The target is a DUF3368 domain-containing protein from Archaea, possibly just one domain of it.

Target sequence: MGPEVKAVADSGPIIHLREIGALKALGIFKIIIPPAVNEEIRGRPPKAAVNAGFDNNLAQILQNEFELALAESQCIALAKAQSIRLFLTDGLDARTTAKEMGLEPHGTVGILLKAYRKRVFSKKETIELVKKLKTHSTRYITSDITNYTVEEIMKT

Starting minibinder sequence: MTEQEREIAEIRRQIRKVKRKLKINPRLLKTESGETGEFLQEFYPNLIKRLAELRAELAYVESQ

Predicted structure:
């Protein structure tokens, strides 16, 4: 087992990967979630450590002044407090704020691509999963990103 | 609405959000200290950089 890369995960990628039967893609990370994400994903959780060690004042500012969702705000505050650079989210505003705070956000499509590069899925499996994601999760993931990702995978 | 028009609208939405944060950040720095204050001090120059990047992206997309 190689070193596990820590990532703070929002609910979106977890739910989307569950919907398409691809939760094992998260196995390339050591997943850490704040309490608000844990509440949102109740049911069939992935292997994840719940951690409340974040600056609640910062989370409240992110939510109330910068208009992020509670879960997104806790994720960003948690990532900063724990010095975890990777933040898994599909929320466009959360991704933008994370970048502005020096974090590295990745969406569900990016997670599938990383899983492919780490050989969790074959080329064919990855293309099918990206296409399946397009049909299940159109609200948060654009067709341009999914089409581009399929095209890049096809070249390899 | 064309794909270009949709892309321009999204970039403009992001610019509005960054501008709002740039107004809020100095106000919060007047009352916030410790880790939160340090965070807001780091956040402000990143917001300035992000705004410049978005304005350049908008200009590029509008020229296509």

Nothing here rests on a binding measurement: every structure and every outcome is a computed prediction.

What happens when the binder's first helix takes the substitution Lys21→His?

Result: The mutant is a better predicted binder and becomes the parent. Lys21 packs against the target's Phe66, hydrogen-bonds to Thr97 and forms a salt bridge with Glu100. His21 gives up the Thr97 bond and the salt bridge, but stays against Phe66 while both touching and hydrogen-bonding to Glu100. A flat, polar ring may suit a spot between an aromatic and an acidic side chain better than a flexible lysine does. Further along the helix, the binder's Glu10 now rests on the target's Leu92, though it and Glu7 also come near target acids.

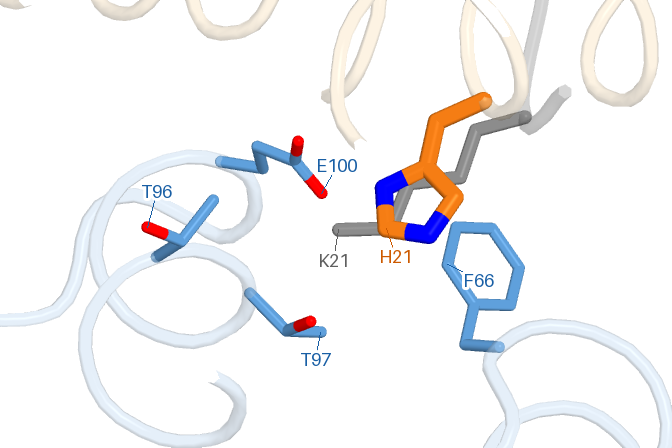
Lys21→His beside the target's Phe66, Thr96, Thr97 and Glu100, with the old side chain gray, the new one orange and target residues blue. Throughout, dashed lines are the polar contacts of just the one model drawn; the text goes by what most predictions agree on, which may be fewer bonds.

How does Phe43→Trp, in the binder's second helix, fare against this parent?

Result: It is predicted to bind more weakly. Phe43 lies against the target's Phe66, Glu100 and Met101. Tryptophan keeps these neighbors, reaches Leu62 and Thr97, and adds a hydrogen bond to Glu100. Meanwhile, the binder's Glu10 leaves Leu92, and its Gln14 loses a hydrogen bond to Asp93. The larger ring may be shifting the binder, buying local contacts at the expense of distant ones.

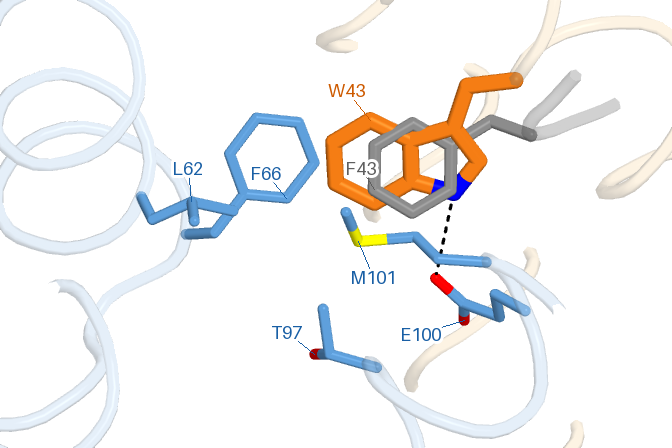
Phe43→Trp among the target's Leu62, Phe66, Thr97, Glu100 and Met101.

What about Leu47→Tyr, one turn further along that helix?

Result: This mutant is a far poorer predicted binder. Leu47 rests against the target's Glu100, but with tyrosine the binder cannot be placed reliably, so there are no new contacts to read. One plausible explanation is that a long, rigid ring does not fit where leucine does.

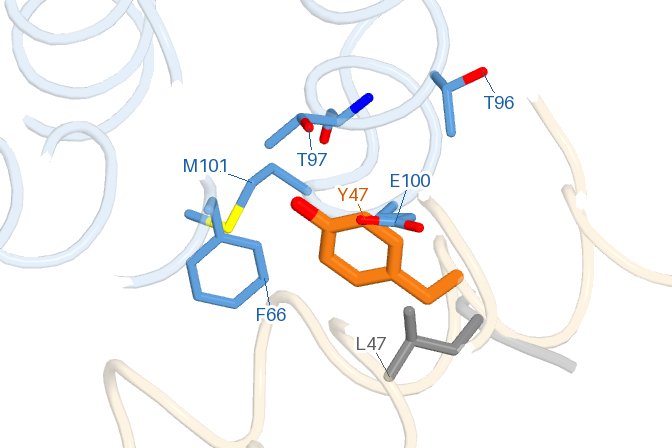
Leu47→Tyr overlaid on the parent's pose, with the target's Phe66, Thr96, Thr97, Glu100 and Met101.

Does Phe39→Met, also in the second helix, make a difference?

Result: Predicted binding is about the same, and the parent stays. Phe39 touches the target's Leu58 and Lys80, whereas methionine keeps only Lys80. The binder's Glu35 also ceases to sit near the like-charged Asp55 of the target. The lost packing and the eased repulsion could cancel, or both could be minor.

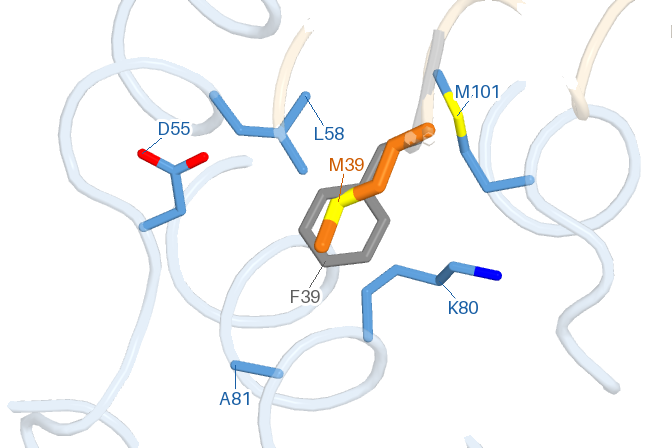
Phe39→Met with the target's Asp55, Leu58, Lys80, Ala81 and Met101.

Back on the binder's first helix, what does Gln14→Tyr do?

Result: The mutant is predicted to bind much more weakly. Gln14 hydrogen-bonds to the target's Asp93 and Thr96, and tyrosine trades those bonds for packing against Leu92. The binder's Glu10 loses its own contact with Leu92, and its Lys17 loses a hydrogen bond to the backbone of the target's Phe66. An amide, able to both donate and accept hydrogen bonds, seems to suit this polar patch much better than a bulky ring.

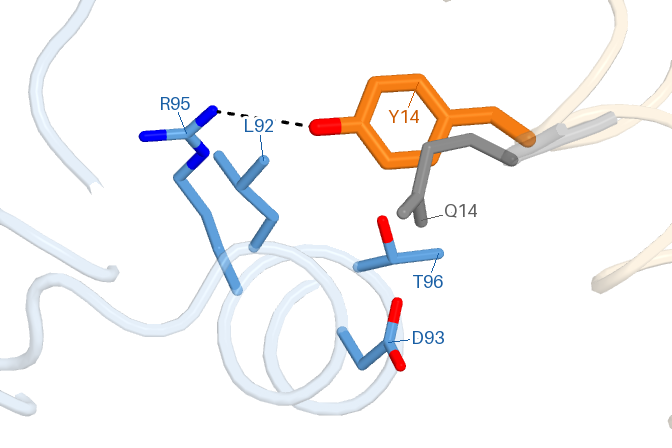
Gln14→Tyr next to the target's Leu92, Asp93, Arg95 and Thr96.

And Arg20→Asn, on the same helix?

Result: The mutant and the parent are roughly equal as predicted binders, so the substitution is not kept. Arg20 lies against the target's Glu67, forms a salt bridge with it and hydrogen-bonds to the backbone of Glu65. The short asparagine makes no lasting contact at all. The contacts alone do not explain why this costs so little, though salt bridges exposed to water often contribute less than they appear to.

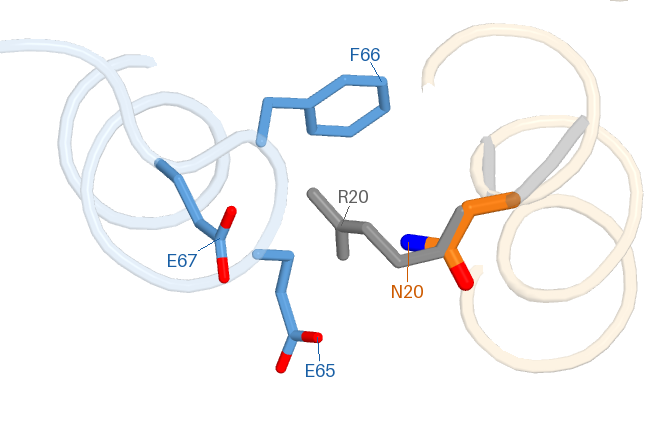
Arg20→Asn with the target's Glu65, Phe66 and Glu67.

What follows from Leu28→Tyr, near the end of the binder's first helix?

Result: A far poorer predicted binder emerges. Leu28 nestles against the target's Ile61, Glu65 and Phe66, a surface whose nonpolar parts suit its branched side chain. The tyrosine mutant yields no trustworthy arrangement of the complex. As at position 47, the likely difficulty is fitting a larger, stiffer group with a polar tip into a leucine's place.

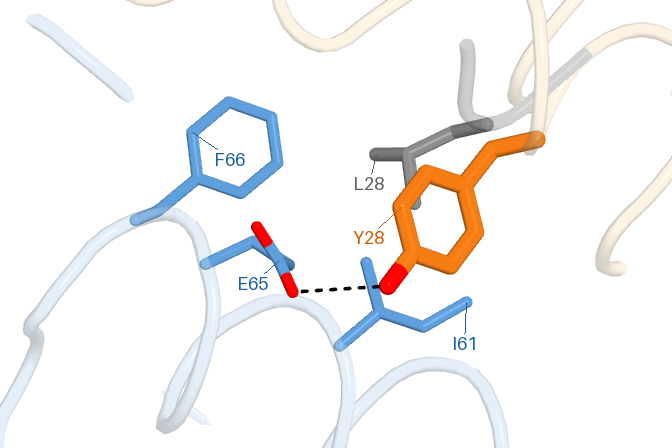
Leu28→Tyr against the target's Ile61, Glu65 and Phe66.

Returning to binder position 21, how does His21→Asn compare?

Result: It is predicted to bind far more weakly than the parent. His21 packs against the target's Phe66 and Glu100 and hydrogen-bonds to the latter; with asparagine, the binder's position on the target becomes uncertain. Asparagine can form hydrogen bonds, but it is shorter than either histidine or the original lysine and offers less surface to Phe66. Polarity alone appears insufficient.

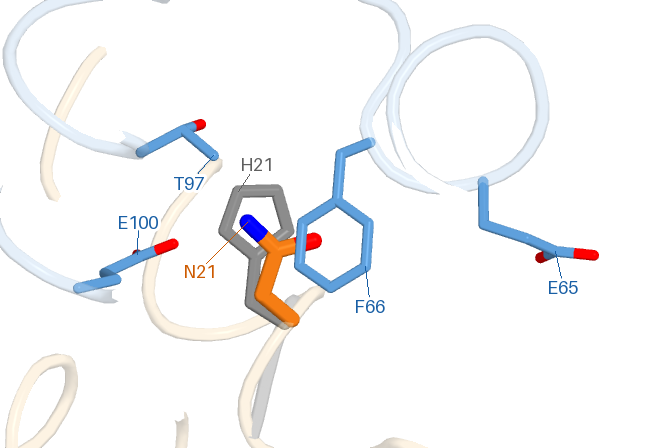
His21→Asn superimposed on the parent's pose, with the target's Glu65, Phe66, Thr97 and Glu100.

What, then, of His21→Ile?

Result: This too is a much poorer predicted binder. No dependable complex is found, so nothing can be said about what replaces histidine's contacts. Isoleucine is hydrophobic and branched close to the backbone, and its side chain cannot hydrogen-bond. Taken together, the residues tried here suggest that the site needs enough reach to pack on the target's Phe66 along with a polar group for Glu100. Lysine and histidine supply both.

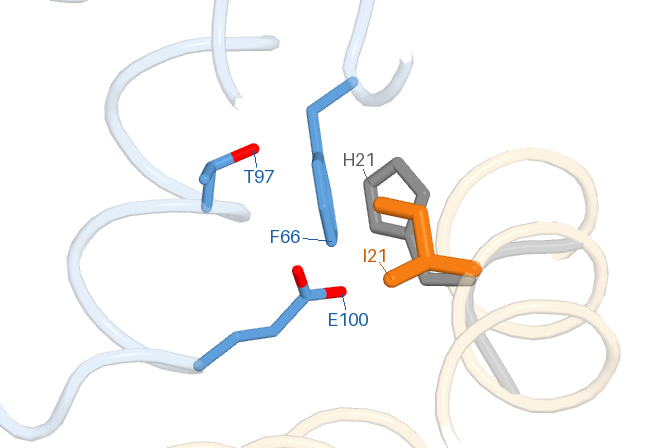
His21→Ile set onto the parent's pose, with the target's Phe66, Thr97 and Glu100.

How does the binder respond to Phe43→Met in its second helix?

Result: The mutant is predicted to bind far more tightly, and it becomes the parent, carrying both His21 and Met43. Methionine touches the same target residues as phenylalanine: Phe66, Glu100 and Met101. The only other change is that the binder's Arg50 comes off Glu100, so the contacts do not account for the gain. Fit may be the reason. Methionine does best, phenylalanine next and tryptophan worst, as would be expected if this snug site prefers a slim, flexible chain to a rigid ring.

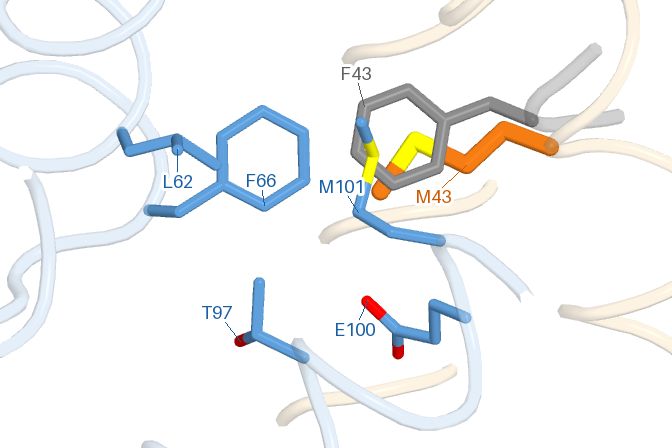
Phe43→Met among the target's Leu62, Phe66, Thr97, Glu100 and Met101.

With this parent, what is the effect of Phe39→Asn?

Result: There is little change in predicted binding, and Phe39 stays. In this parent it contacts the target's Leu58, Lys80 and Met101, and asparagine touches the same residues. The binder's Thr36 gains packing on Leu58 and a backbone hydrogen bond to Asp55, while its Glu3 loses a hydrogen bond to the backbone of the target's Ser143. Since methionine was also tolerated, position 39 does not seem to need an aromatic ring.

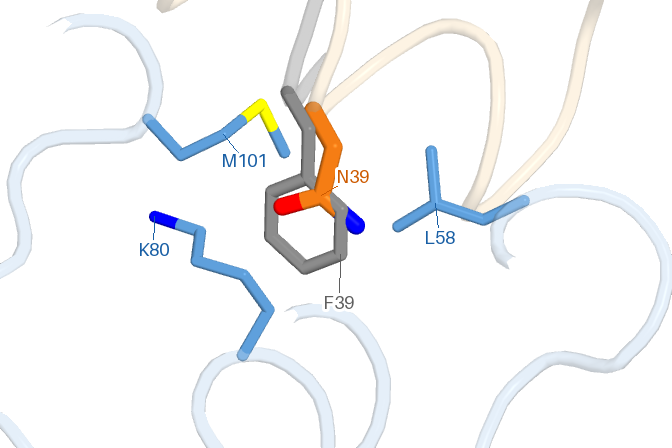
Phe39→Asn with the target's Leu58, Lys80 and Met101.

Does Glu32→Gln, in the loop between the binder's helices, matter?

Result: The mutant is predicted to bind about as well as the parent, which is retained. Both side chains hydrogen-bond to the target's Asn57 and lie against Ile61, although the distant bond from the binder's Glu3 to the target's Ser143 backbone again drops out. Glutamine has nearly the shape of glutamate, and the neutral Asn57 can pair with either, so the charge is probably dispensable.

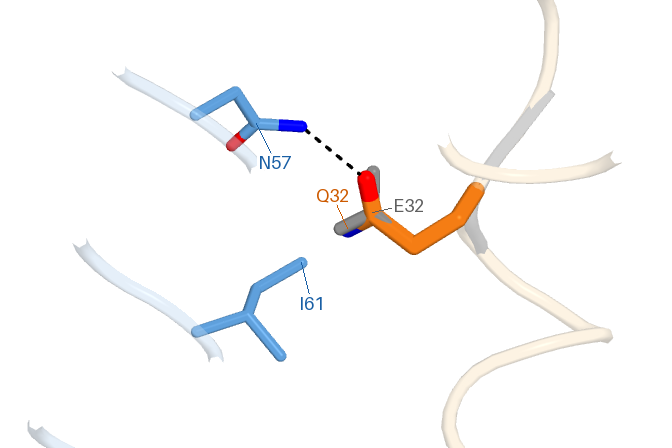
Glu32→Gln beside the target's Asn57 and Ile61.

What comes of Val18→Asn in the binder's first helix?

Result: Binding is predicted to be weaker. Val18 only grazes the target's Thr96 and Glu100. Asparagine makes a hydrogen bond to Glu100, and the binder's Lys17 gains a salt bridge with Asp93. On the second helix, however, Arg50 loses its hydrogen bond and packing with the target's Thr96, and Glu53 loses its salt bridge with the target's Lys99. The new bond may come at the price of unsettling that helix, and a polar amide may also sit less comfortably here than valine.

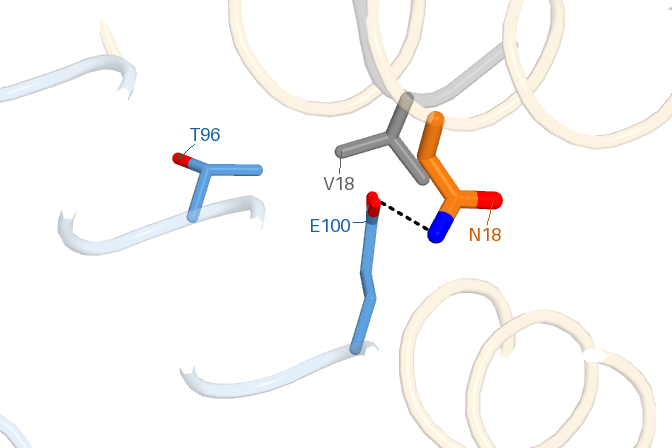
Val18→Asn near the target's Thr96 and Glu100.

How about Arg13→Gln, earlier in the same helix?

Result: The mutant is a poorer predicted binder. Arg13 forms a salt bridge with the target's Asp93, while the shorter, neutral glutamine finds no stable partner. The binder's Lys17 picks up a salt bridge with Asp93, and its Glu10 no longer sits close to that acid, but these changes evidently do not compensate. Unlike the salt bridge at position 20, this one appears to count.

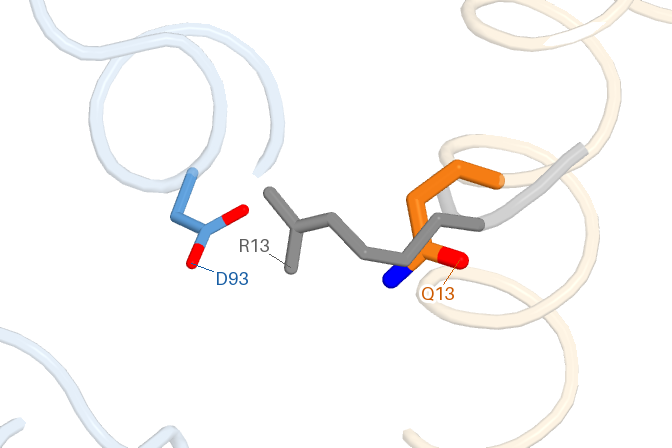
Arg13→Gln with the target's Asp93.

What does the charge reversal Glu38→Arg do in the binder's second helix?

Result: Predicted binding is essentially unchanged, and the parent stands. Neither side chain keeps in contact with the target, which probably explains why even the opposite charge is tolerated.

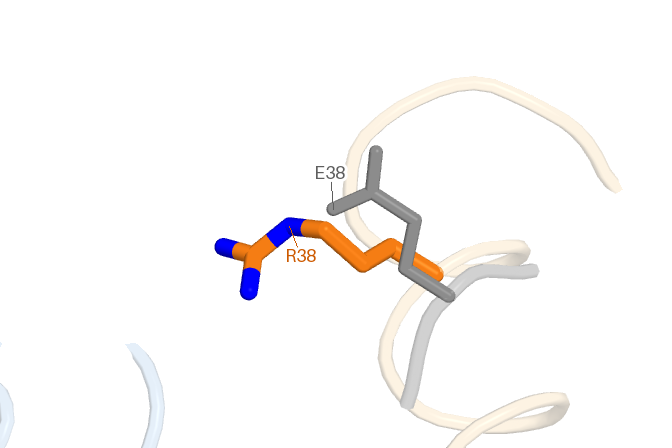
Glu38→Arg, with no target residue near enough to be drawn.

And Lys49→Arg, further along that helix?

Result: The mutant is neither a better nor a poorer predicted binder to any clear degree, so Lys49 remains. The positive charge is preserved, and neither residue engages the target. The binder's Arg50 regains contact with the target's Glu100, and its Glu3 lets go of the Ser143 backbone, with no evident net effect.

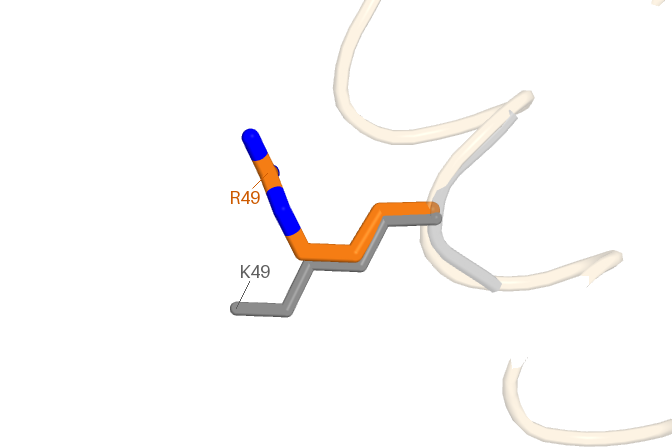
Lys49→Arg, with no target residue close enough to show.

The best design overall carries Lys21→His/Phe43→Met. It is predicted to bind far more tightly than the starting design, and its interface is modelled with confidence.

Final sequence: MTEQEREIAEIRRQIRKVKRHLKINPRLLKTESGETGEFLQEMYPNLIKRLAELRAELAYVESQ

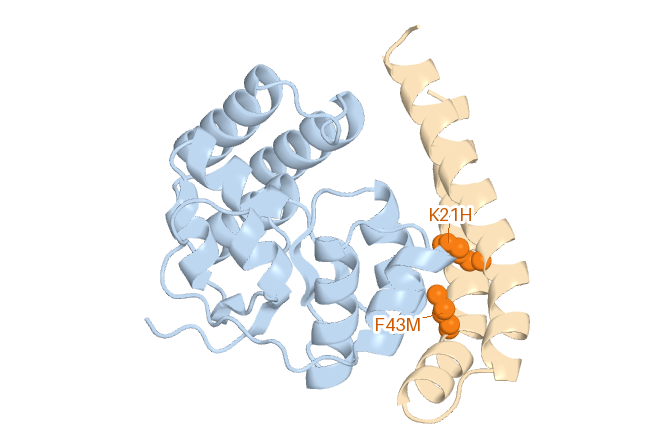
The whole final complex, with the target pale blue, the binder pale orange and the substituted side chains, His21 and Met43, as orange spheres.

What does this target want from a binder? The predictions favor a close fit around the target's Phe66, Glu100 and Met101. Binder position 21 does best with histidine, which both packs and hydrogen-bonds, and position 43 with a slim, flexible methionine. Leucines at 28 and 47 and valine at 18 are worth keeping around this center. At the target's Asp93 and Thr96, the predictions favor polar partners: arginine at binder position 13 for the salt bridge and glutamine at 14 for hydrogen bonds. Positions 20, 32, 38, 39 and 49 tolerate the substitutions tried.

The predictions argue against larger aromatic rings at 14, 28, 43 and 47, against asparagine or isoleucine at 21, and against removing the charge at 13. They also caution against adding a hydrogen bond for its own sake: Trp43 and Asn18 each gain one to the target's Glu100, yet each gives up contacts elsewhere and is a poorer predicted binder.